# An antibody Fv against an AraC family transcriptional regulator

A phenylalanine on a target helix stood out at this binding site, with side chains from both antibody chains gathered around its ring. The target was an AraC family transcriptional regulator from Bacteroidota, possibly a single domain of the protein. All structures and binding outcomes described here were computed, not measured.

Target sequence: MYLHTLISREISSFKSIIEMNTYSNLKLEEIAFLCNMSLSTFKRRFISEYNEAPGKWLKNKRLQRAKKMLESGNLKPSDIYLEMGYNNLSNFSTAFKKKFGVSPKNVF

Starting antibody Fv: VH: EVQLVESGGGVVQPGRSLRLSCAASGFTFSRYSMHWVRQAPGKGPEWVAVIGQNGGQKHSADSVKGRFTISRDNSFNTLYLQMNSLGPEDTAVYYCARAEYRVLGGRLTIYFDFWGQGTLVTVSS VL: QSVLTQPPSVSGAPGQRVTISCTGSSSNIGGGRYVHWYQQLPGRAPKLLIFDNNKRPSGVPDRFSGSKSGTSASLAITGLQTEDEAYYYCQSSDNDKFTWVFGGGTKVTVL

In silico complex, binder last:
């Protein structure tokens, strides 16, 4: 479980806020709010700087982290799916299999 | 000392408009997102709207969406709420509130660390 | 109706302990969202009492404490004093909407 304190009164760059929240459970609207941007402005700025839609980028980053955690052999999908931002294990498993071609319980 | 002072409340007929103001002092206003929270007589508080630090992000509760517009002027340390098409259900004390944000356990959490004394809006036919 | 459910009232004698429940759902408290508490003295604005489930701001006596478990939170007042007679409100946030939700309030009566 990540315990993270965002100090909103410090000057934070757009990239800094994204890096701090890449693996959080924040939705795009919440990250945009921390950046002091509307969701539409945030998406445009993100595409301009990252060359990819932020929803897809974050989903991929979080799934890649999940795969690494499962490859350690110490964790099961049921141990991590909530931390990865999924409301239930089935949705996590579907997204994971779509990206990696195997279900998360079959990762060694 | 943090102070938030609301003004602009009053008695109005249904369908009319009012504009509320909140004068802020004792802190760096431009560094905080600001909220309006209302409390109908005998009821708990109801969140109304938020505006981000630079005024670029605004959100409002479904109950007021399209009728109420939050705004701010950082050069005068003032928060505003434009209330249109008022009905009896909008009768409440309206509070200006300062919020603190945290990302804890991967979740955004917000609490209101300072509230003004409120301004009463009564919509009466 | 308030999104978070609180009992309308609780009472206790001076020196006793009272607790106030705040019940949500998987859409808020049960989804890992934090709970904050406010005290509202008669004729006054709400004042922050507890934040982040169990933390006290400066100036709040340690006889006020908060906790959270599952879909519910609780505020405890020990050593109840006559000045504690007030309304108490819990607050949290929604998992899916960019909104904040309150309880309907609990009146604490000191007997």
């Amino acid at each position: 479980m990540y315990l993270h304190t965002l100090i909103s009164r410090e000057i934070s760059s757009f990239k800094s806020i994204i890096e701090m929240n890449t693996y959080s459970n924040l939705k795009l609207e919440e990250i945009a709010f921390l950046c002091n941007m509307s969701l539409s402005t945030f998406k445009r700025r993100f595409i301009s700087e990252y060359n990819e839609a932020p929803g897809k980028w974050l989903k991929n980053k979080r799934l890649q982290r999940a795969k690494k955690m499962l490859e350690s052999g110490n964790l099961k999908p049921s141990d991590i799916y909530l931390e990865m931002g999924y409301n239930n294990l089935s949705n996590f498993s579907t997204a994971f299999k779509k990206k990696f071609g195997v279900s998360p319980k079959n990762v060694f | 000392e943090v102070q938030l002072v609301e003004s602009g409340g009053g008695v109005v007929q249904p369908g009319r408009s009012l504009r509320l103001s909140c004068a802020a002092s004792g802190f760096t206003f431009s560094r905080y997102s600001m909220h309006w929270v209302r409390q109908a007589p005998g009821k708990g508080p109801e969140w109304v709207a938020v505006i981000g630090q630079n005024g670029g992000q605004k959100h409002s509760a479904d109950s007021v969406k399209g009728r109420f517009t939050i705004s701010r002027d950082n050069s005068f340390n003032t928060l505003y709420l434009q209330m249109n098409s008022l009905g009896p259900e909008d009768t409440a004390v309206y509070y200006c509130a300062r919020a603190e944000y945290r990302v804890l356990g991967g979740r955004l959490t917000i609490y209101f660390d300072f509230w003004g004394q409120g301004t009463l809006v009564t919509v009466s036919s | 109706q308030s999104v978070l459910t609180q009992p309308p009232s609780v009472s206790g004698a001076p020196g006793q302990r009272v607790t106030i429940s705040c019940t949500g759902s998987s859409s808020n408290i049960g989804g890992g969202r934090y709970v904050h508490w406010y005290q509202q003295l008669p004729g006054r604005a709400p004042k922050l009492l507890i934040f982040d489930n169990n933390k006290r701001p400066s100036g709040v006596p340690d006889r006020f404490s908060g906790s959270k478990s599952g879909t519910s939170a609780s505020l405890a007042i020990t050593g109840l004093q006559t000045e504690d007679e007030a309304y108490y409100y819990c607050q949290s946030s929604d998992n899916d909407k960019f909104t904040w939700v309150f309880g309907g309030g609990t009146k604490v009566t000191v007997l």

Residues are numbered sequentially along each chain, not by an antibody scheme. Target Phe33 initially met heavy-chain Ser33, Val50, Gln57 and Tyr101, along with light-chain Phe98. Nearby, CDR-H3 lay across target Asn25 and Leu26, and light-chain Arg33 formed a salt bridge with target Glu30. Each candidate was compared with the parent sequence, meaning the best design up to that point.

## CDR-H2 and the flanking loops

The first candidate carried heavy-chain Q57S, shortening a glutamine that rested against target Phe33 and Met37. The substitution was predicted to boost binding and entered the parent sequence. Serine kept both contacts, touched target Asn36 and hydrogen-bonded to the Met37 backbone. Its short polar side chain probably let the loop settle closer.

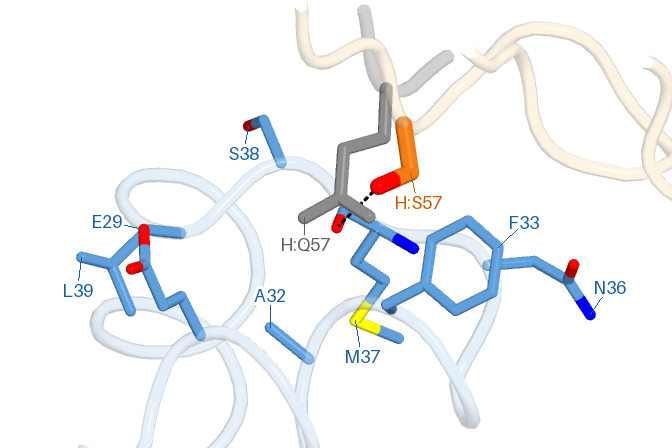
Heavy-chain Q57S near target Phe33, Asn36 and Met37, with the old side chain gray, the new one orange and target residues blue. Throughout, dashed lines are the polar contacts of just the one model drawn; some don't hold up in repeat predictions, and the text doesn't count them.

Heavy-chain G52K and V103I came together, replacing a glycine that grazed target Phe33 and Asn36 and a valine that lay against target Leu26. This candidate greatly underperformed in silico and was dropped. No reliable pose emerged, so contacts could not explain the result, although lysine may have lacked room in a glycine's place.

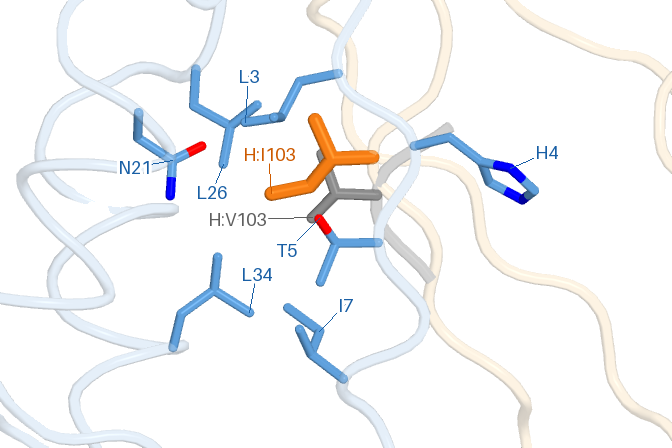
Heavy-chain V103I among target residues including Thr5, Leu26 and Leu34.

Next, heavy-chain G56L was paired with light-chain G31A. Gly56 shared a backbone hydrogen bond with target Ser38, whereas Gly31 had no consistent target contact. The pair was predicted to be helpful and was retained. Leu56 only brushed target Asn36, Met37 and Ser38, and Ala31 just reached target Leu82. Elsewhere, heavy-chain Asn54 gained a hydrogen bond to the target Asn36 backbone, and heavy-chain Arg107 a salt bridge to target Glu83. Replacing flexible glycines may have steadied the loops, but neither substitution could be credited alone.

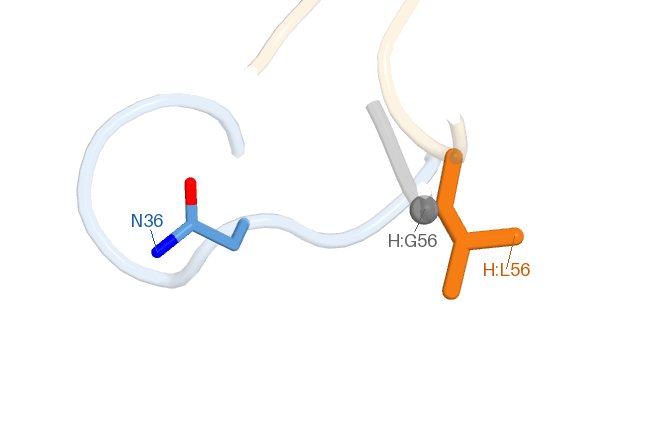
Heavy-chain G56L beside target Asn36.

## The CDR-H3 tip and the rim of the site

Heavy-chain L56P and R107V changed that lightly engaged leucine and the arginine that lay against target Asn25 while pairing with Glu83. Together they were predicted to diminish binding, and the parent sequence stood. Pro56 merely skimmed target Ser38, and Val107 target Asn25 and Leu26. The lost salt bridge was a plausible cause, though proline could also have strained CDR-H2.

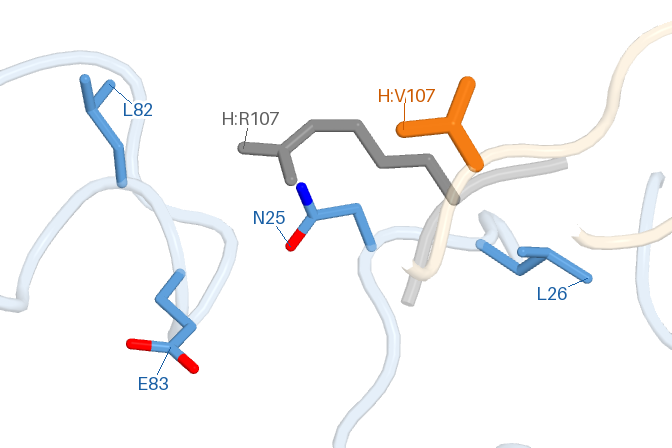
Heavy-chain R107V with target Asn25, Leu26, Leu82 and Glu83.

Another candidate combined heavy-chain G105M, at a glycine just touching target Glu83, with light-chain F98M, at a ring pressed against target Glu30 and Phe33. It was predicted to be very harmful and was discarded. Met98 kept the ring's partners, but Met105 found none, and heavy-chain Arg107 lost hold of target Asn25 and Glu83. A disturbed CDR-H3 tip, the loss of aromatic packing, or both could have been responsible.

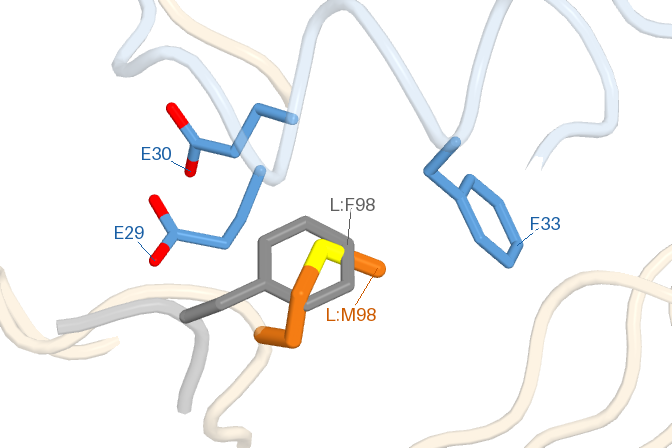
Light-chain F98M beside target Glu29, Glu30 and Phe33.

Heavy-chain L56A trimmed the leucine bordering target Asn36, Met37 and Ser38. Predicted binding was essentially unchanged, so the parent sequence kept leucine. Alanine made the same glancing contacts, suggesting that the longer side chain added little.

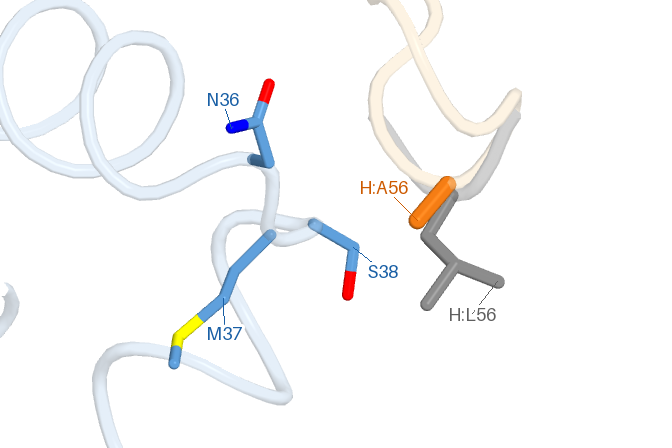
Heavy-chain L56A with target Asn36, Met37 and Ser38.

## CDR-L3 and the edge of CDR-H2

Light-chain T99S removed a methyl group from a threonine with no lasting target contact. It was predicted to be harmless, but offered no clear gain and was not adopted. Serine likewise stayed clear of the target, which probably explained the tolerance.

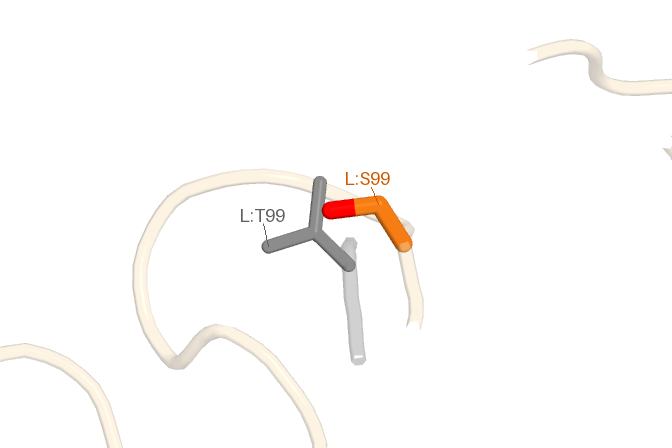
Light-chain T99S, with no target residue close enough to be drawn.

Heavy-chain L56A then returned alongside light-chain D96S. Leu56 still skirted target Asn36 to Ser38, while Asp96 hydrogen-bonded to target Asn87. The candidate outperformed the parent sequence in silico and replaced it. Ala56 kept its light contacts and Ser96 only grazed Asn87, but neighbouring light-chain Asn95 gained hydrogen bonds to target Asn25 and Lys27. Because L56A alone had been neutral, D96S probably supplied the benefit, perhaps by letting Asn95 sit more favorably.

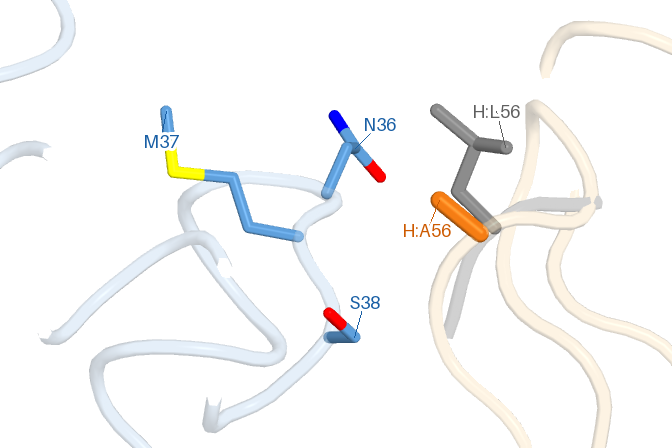
Heavy-chain L56A in the paired candidate, near target Asn36, Met37 and Ser38.

## The hydrophobic core and its polar border

Heavy-chain L108D replaced a leucine nestled against target Leu26 and Glu30, while light-chain G30L replaced a glycine at the edge of target Leu82. The combination was predicted to diminish binding sharply and was rejected. Without a dependable pose, the cause remained uncertain. Aspartate would, however, have put a negative charge beside both a nonpolar side chain and another carboxylate.

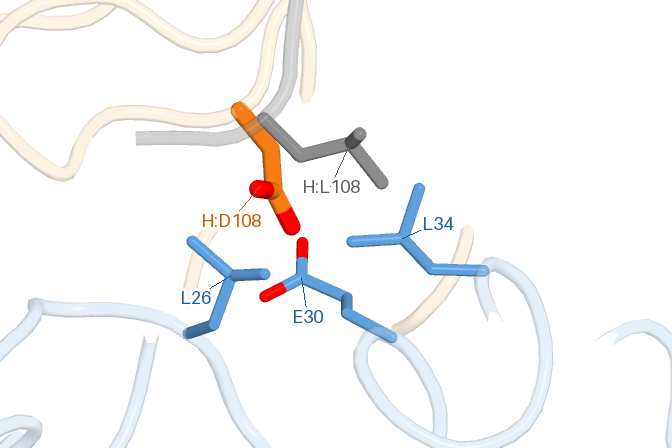
Heavy-chain L108D laid onto the parent sequence's pose, near target Leu26, Glu30 and Leu34.

Heavy-chain V50R exchanged a valine that lay against target Phe33. This candidate underperformed in silico and was set aside. Arginine still contacted the ring, but light-chain Asn95 lost its hydrogen bonds to target Asn25 and Lys27. Fitting a long, charged side chain into the core may have upset the interface farther away.

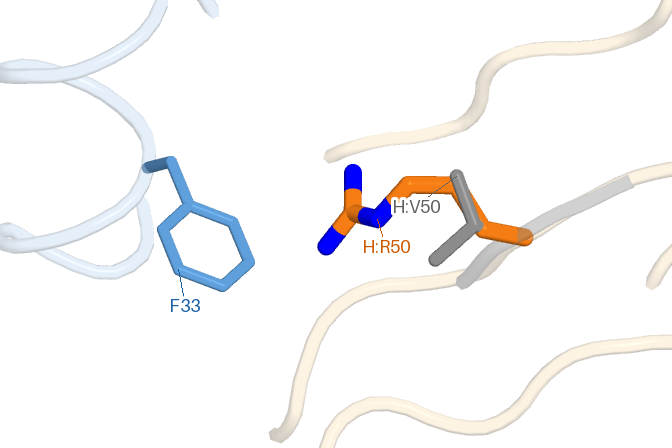
Heavy-chain V50R at target Phe33, with the old binder laid onto the new pose.

Light-chain R33E and N95S altered the polar border. Arg33 bonded to target Asn25 and Glu30, though it sat near the like charge of Lys27, and Asn95 hydrogen-bonded to target Asn25, Lys27 and Asn87. The substitutions were predicted to be harmful and were not kept. Glu33 made no stable contact, Ser95 scarcely reached Lys27, and heavy-chain Arg107 lost its salt bridge. Dismantling this network apparently outweighed any relief of charge repulsion.

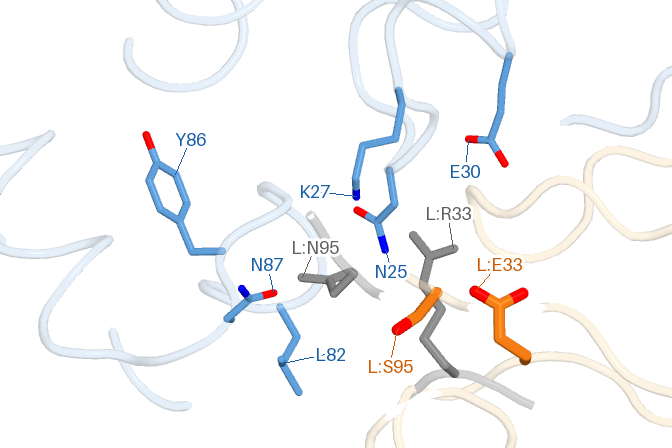
Light-chain R33E and N95S with target Asn25, Lys27, Glu30 and Asn87.

Heavy-chain S33L enlarged the CDR-H1 serine abutting target Phe33. It was predicted to diminish binding greatly, so serine stayed. Leucine still met the ring, and no lost contact accounted for the drop. The space was probably too tight for it, however well leucine usually suits an aromatic partner.

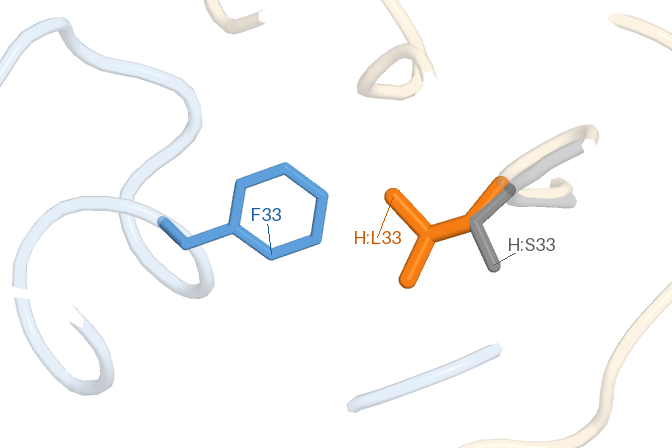
Heavy-chain S33L at target Phe33, with the old binder laid onto the new pose.

Heavy-chain Q53H and light-chain N95H replaced a glutamine that brushed target Asn36 and the asparagine bonded to target Asn25, Lys27 and Asn87. In silico the pair underperformed, leaving the parent sequence in place. His53 hydrogen-bonded to Asn36. His95 bonded to Asn25, Asn87 and the target Gly85 backbone, but now only leaned on Lys27, while heavy-chain Ser33 lost its packing against target Phe33. The new contacts may not have repaid these losses.

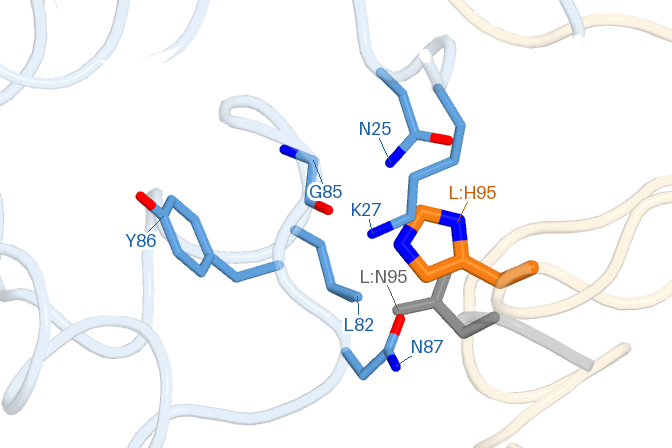
Light-chain N95H near target Asn25, Lys27, Gly85 and Asn87.

Heavy-chain S33V and light-chain A31M enlarged small residues that rested on target Phe33 and Leu82, respectively. They were predicted to be strongly harmful and were not carried forward. Val33 still touched the ring, but Met31 lost Leu82, the pose shifted, and light-chain Arg33 and Asn95 lost their hydrogen bonds to target Asn25. Extra bulk at either position could have displaced the antibody.

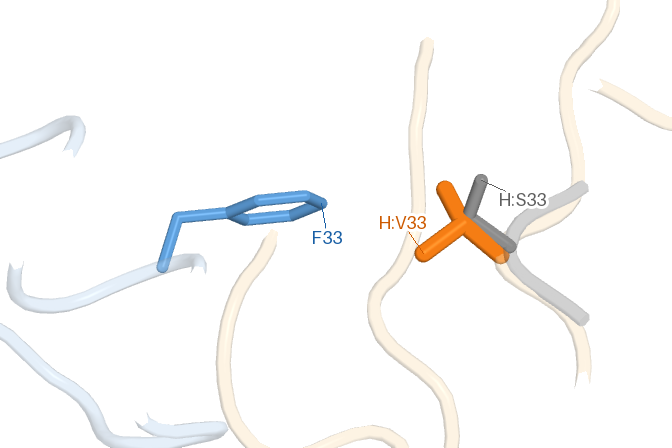
Heavy-chain S33V at target Phe33, with the old binder laid onto the new pose.

## The whole interface

The best design differed from the start by heavy-chain G56A and Q57S and light-chain G31A and D96S. It far outperformed the starting antibody in silico, and its interface was modelled with moderate confidence.

Final sequence: VH: EVQLVESGGGVVQPGRSLRLSCAASGFTFSRYSMHWVRQAPGKGPEWVAVIGQNGASKHSADSVKGRFTISRDNSFNTLYLQMNSLGPEDTAVYYCARAEYRVLGGRLTIYFDFWGQGTLVTVSS VL: QSVLTQPPSVSGAPGQRVTISCTGSSSNIGAGRYVHWYQQLPGRAPKLLIFDNNKRPSGVPDRFSGSKSGTSASLAITGLQTEDEAYYYCQSSDNSKFTWVFGGGTKVTVL

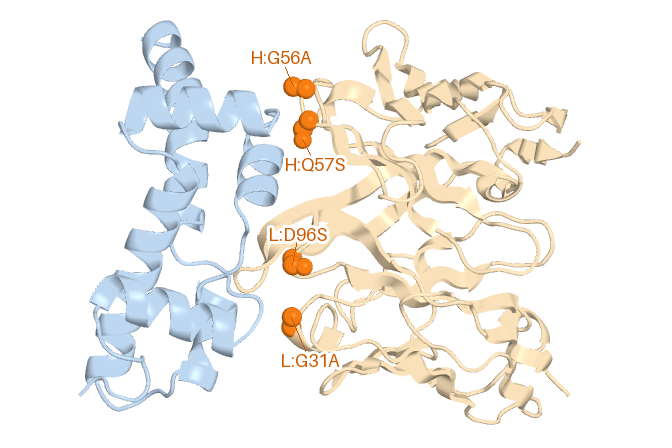
The final complex, with the target pale blue, the antibody pale orange and side chains that differ from the start as orange spheres.

The predictions favored a close, uncharged enclosure for target Phe33: small serines at heavy-chain positions 33 and 57, compact heavy-chain Val50, and the rings of heavy-chain Tyr101 and light-chain Phe98. Nonpolar heavy-chain Val103 and Leu108 covered target Leu26.

Around this core, the favored design paired heavy-chain Arg107 with target Glu83 and light-chain Arg33 with target Glu30, while light-chain Asn95 hydrogen-bonded to target Asn25, Lys27 and Asn87. Small residues suited light-chain positions 31 and 96, and heavy-chain position 56 accepted alanine or leucine.

The clearest changes to avoid, by prediction, were bulk at heavy-chain position 33 and a long, charged side chain at heavy-chain position 50. Paired substitutions also argued, less directly, against enlarging heavy-chain Gly52 or Gly105, placing an acid beside target Leu26 and Glu30, or removing the border's salt bridges.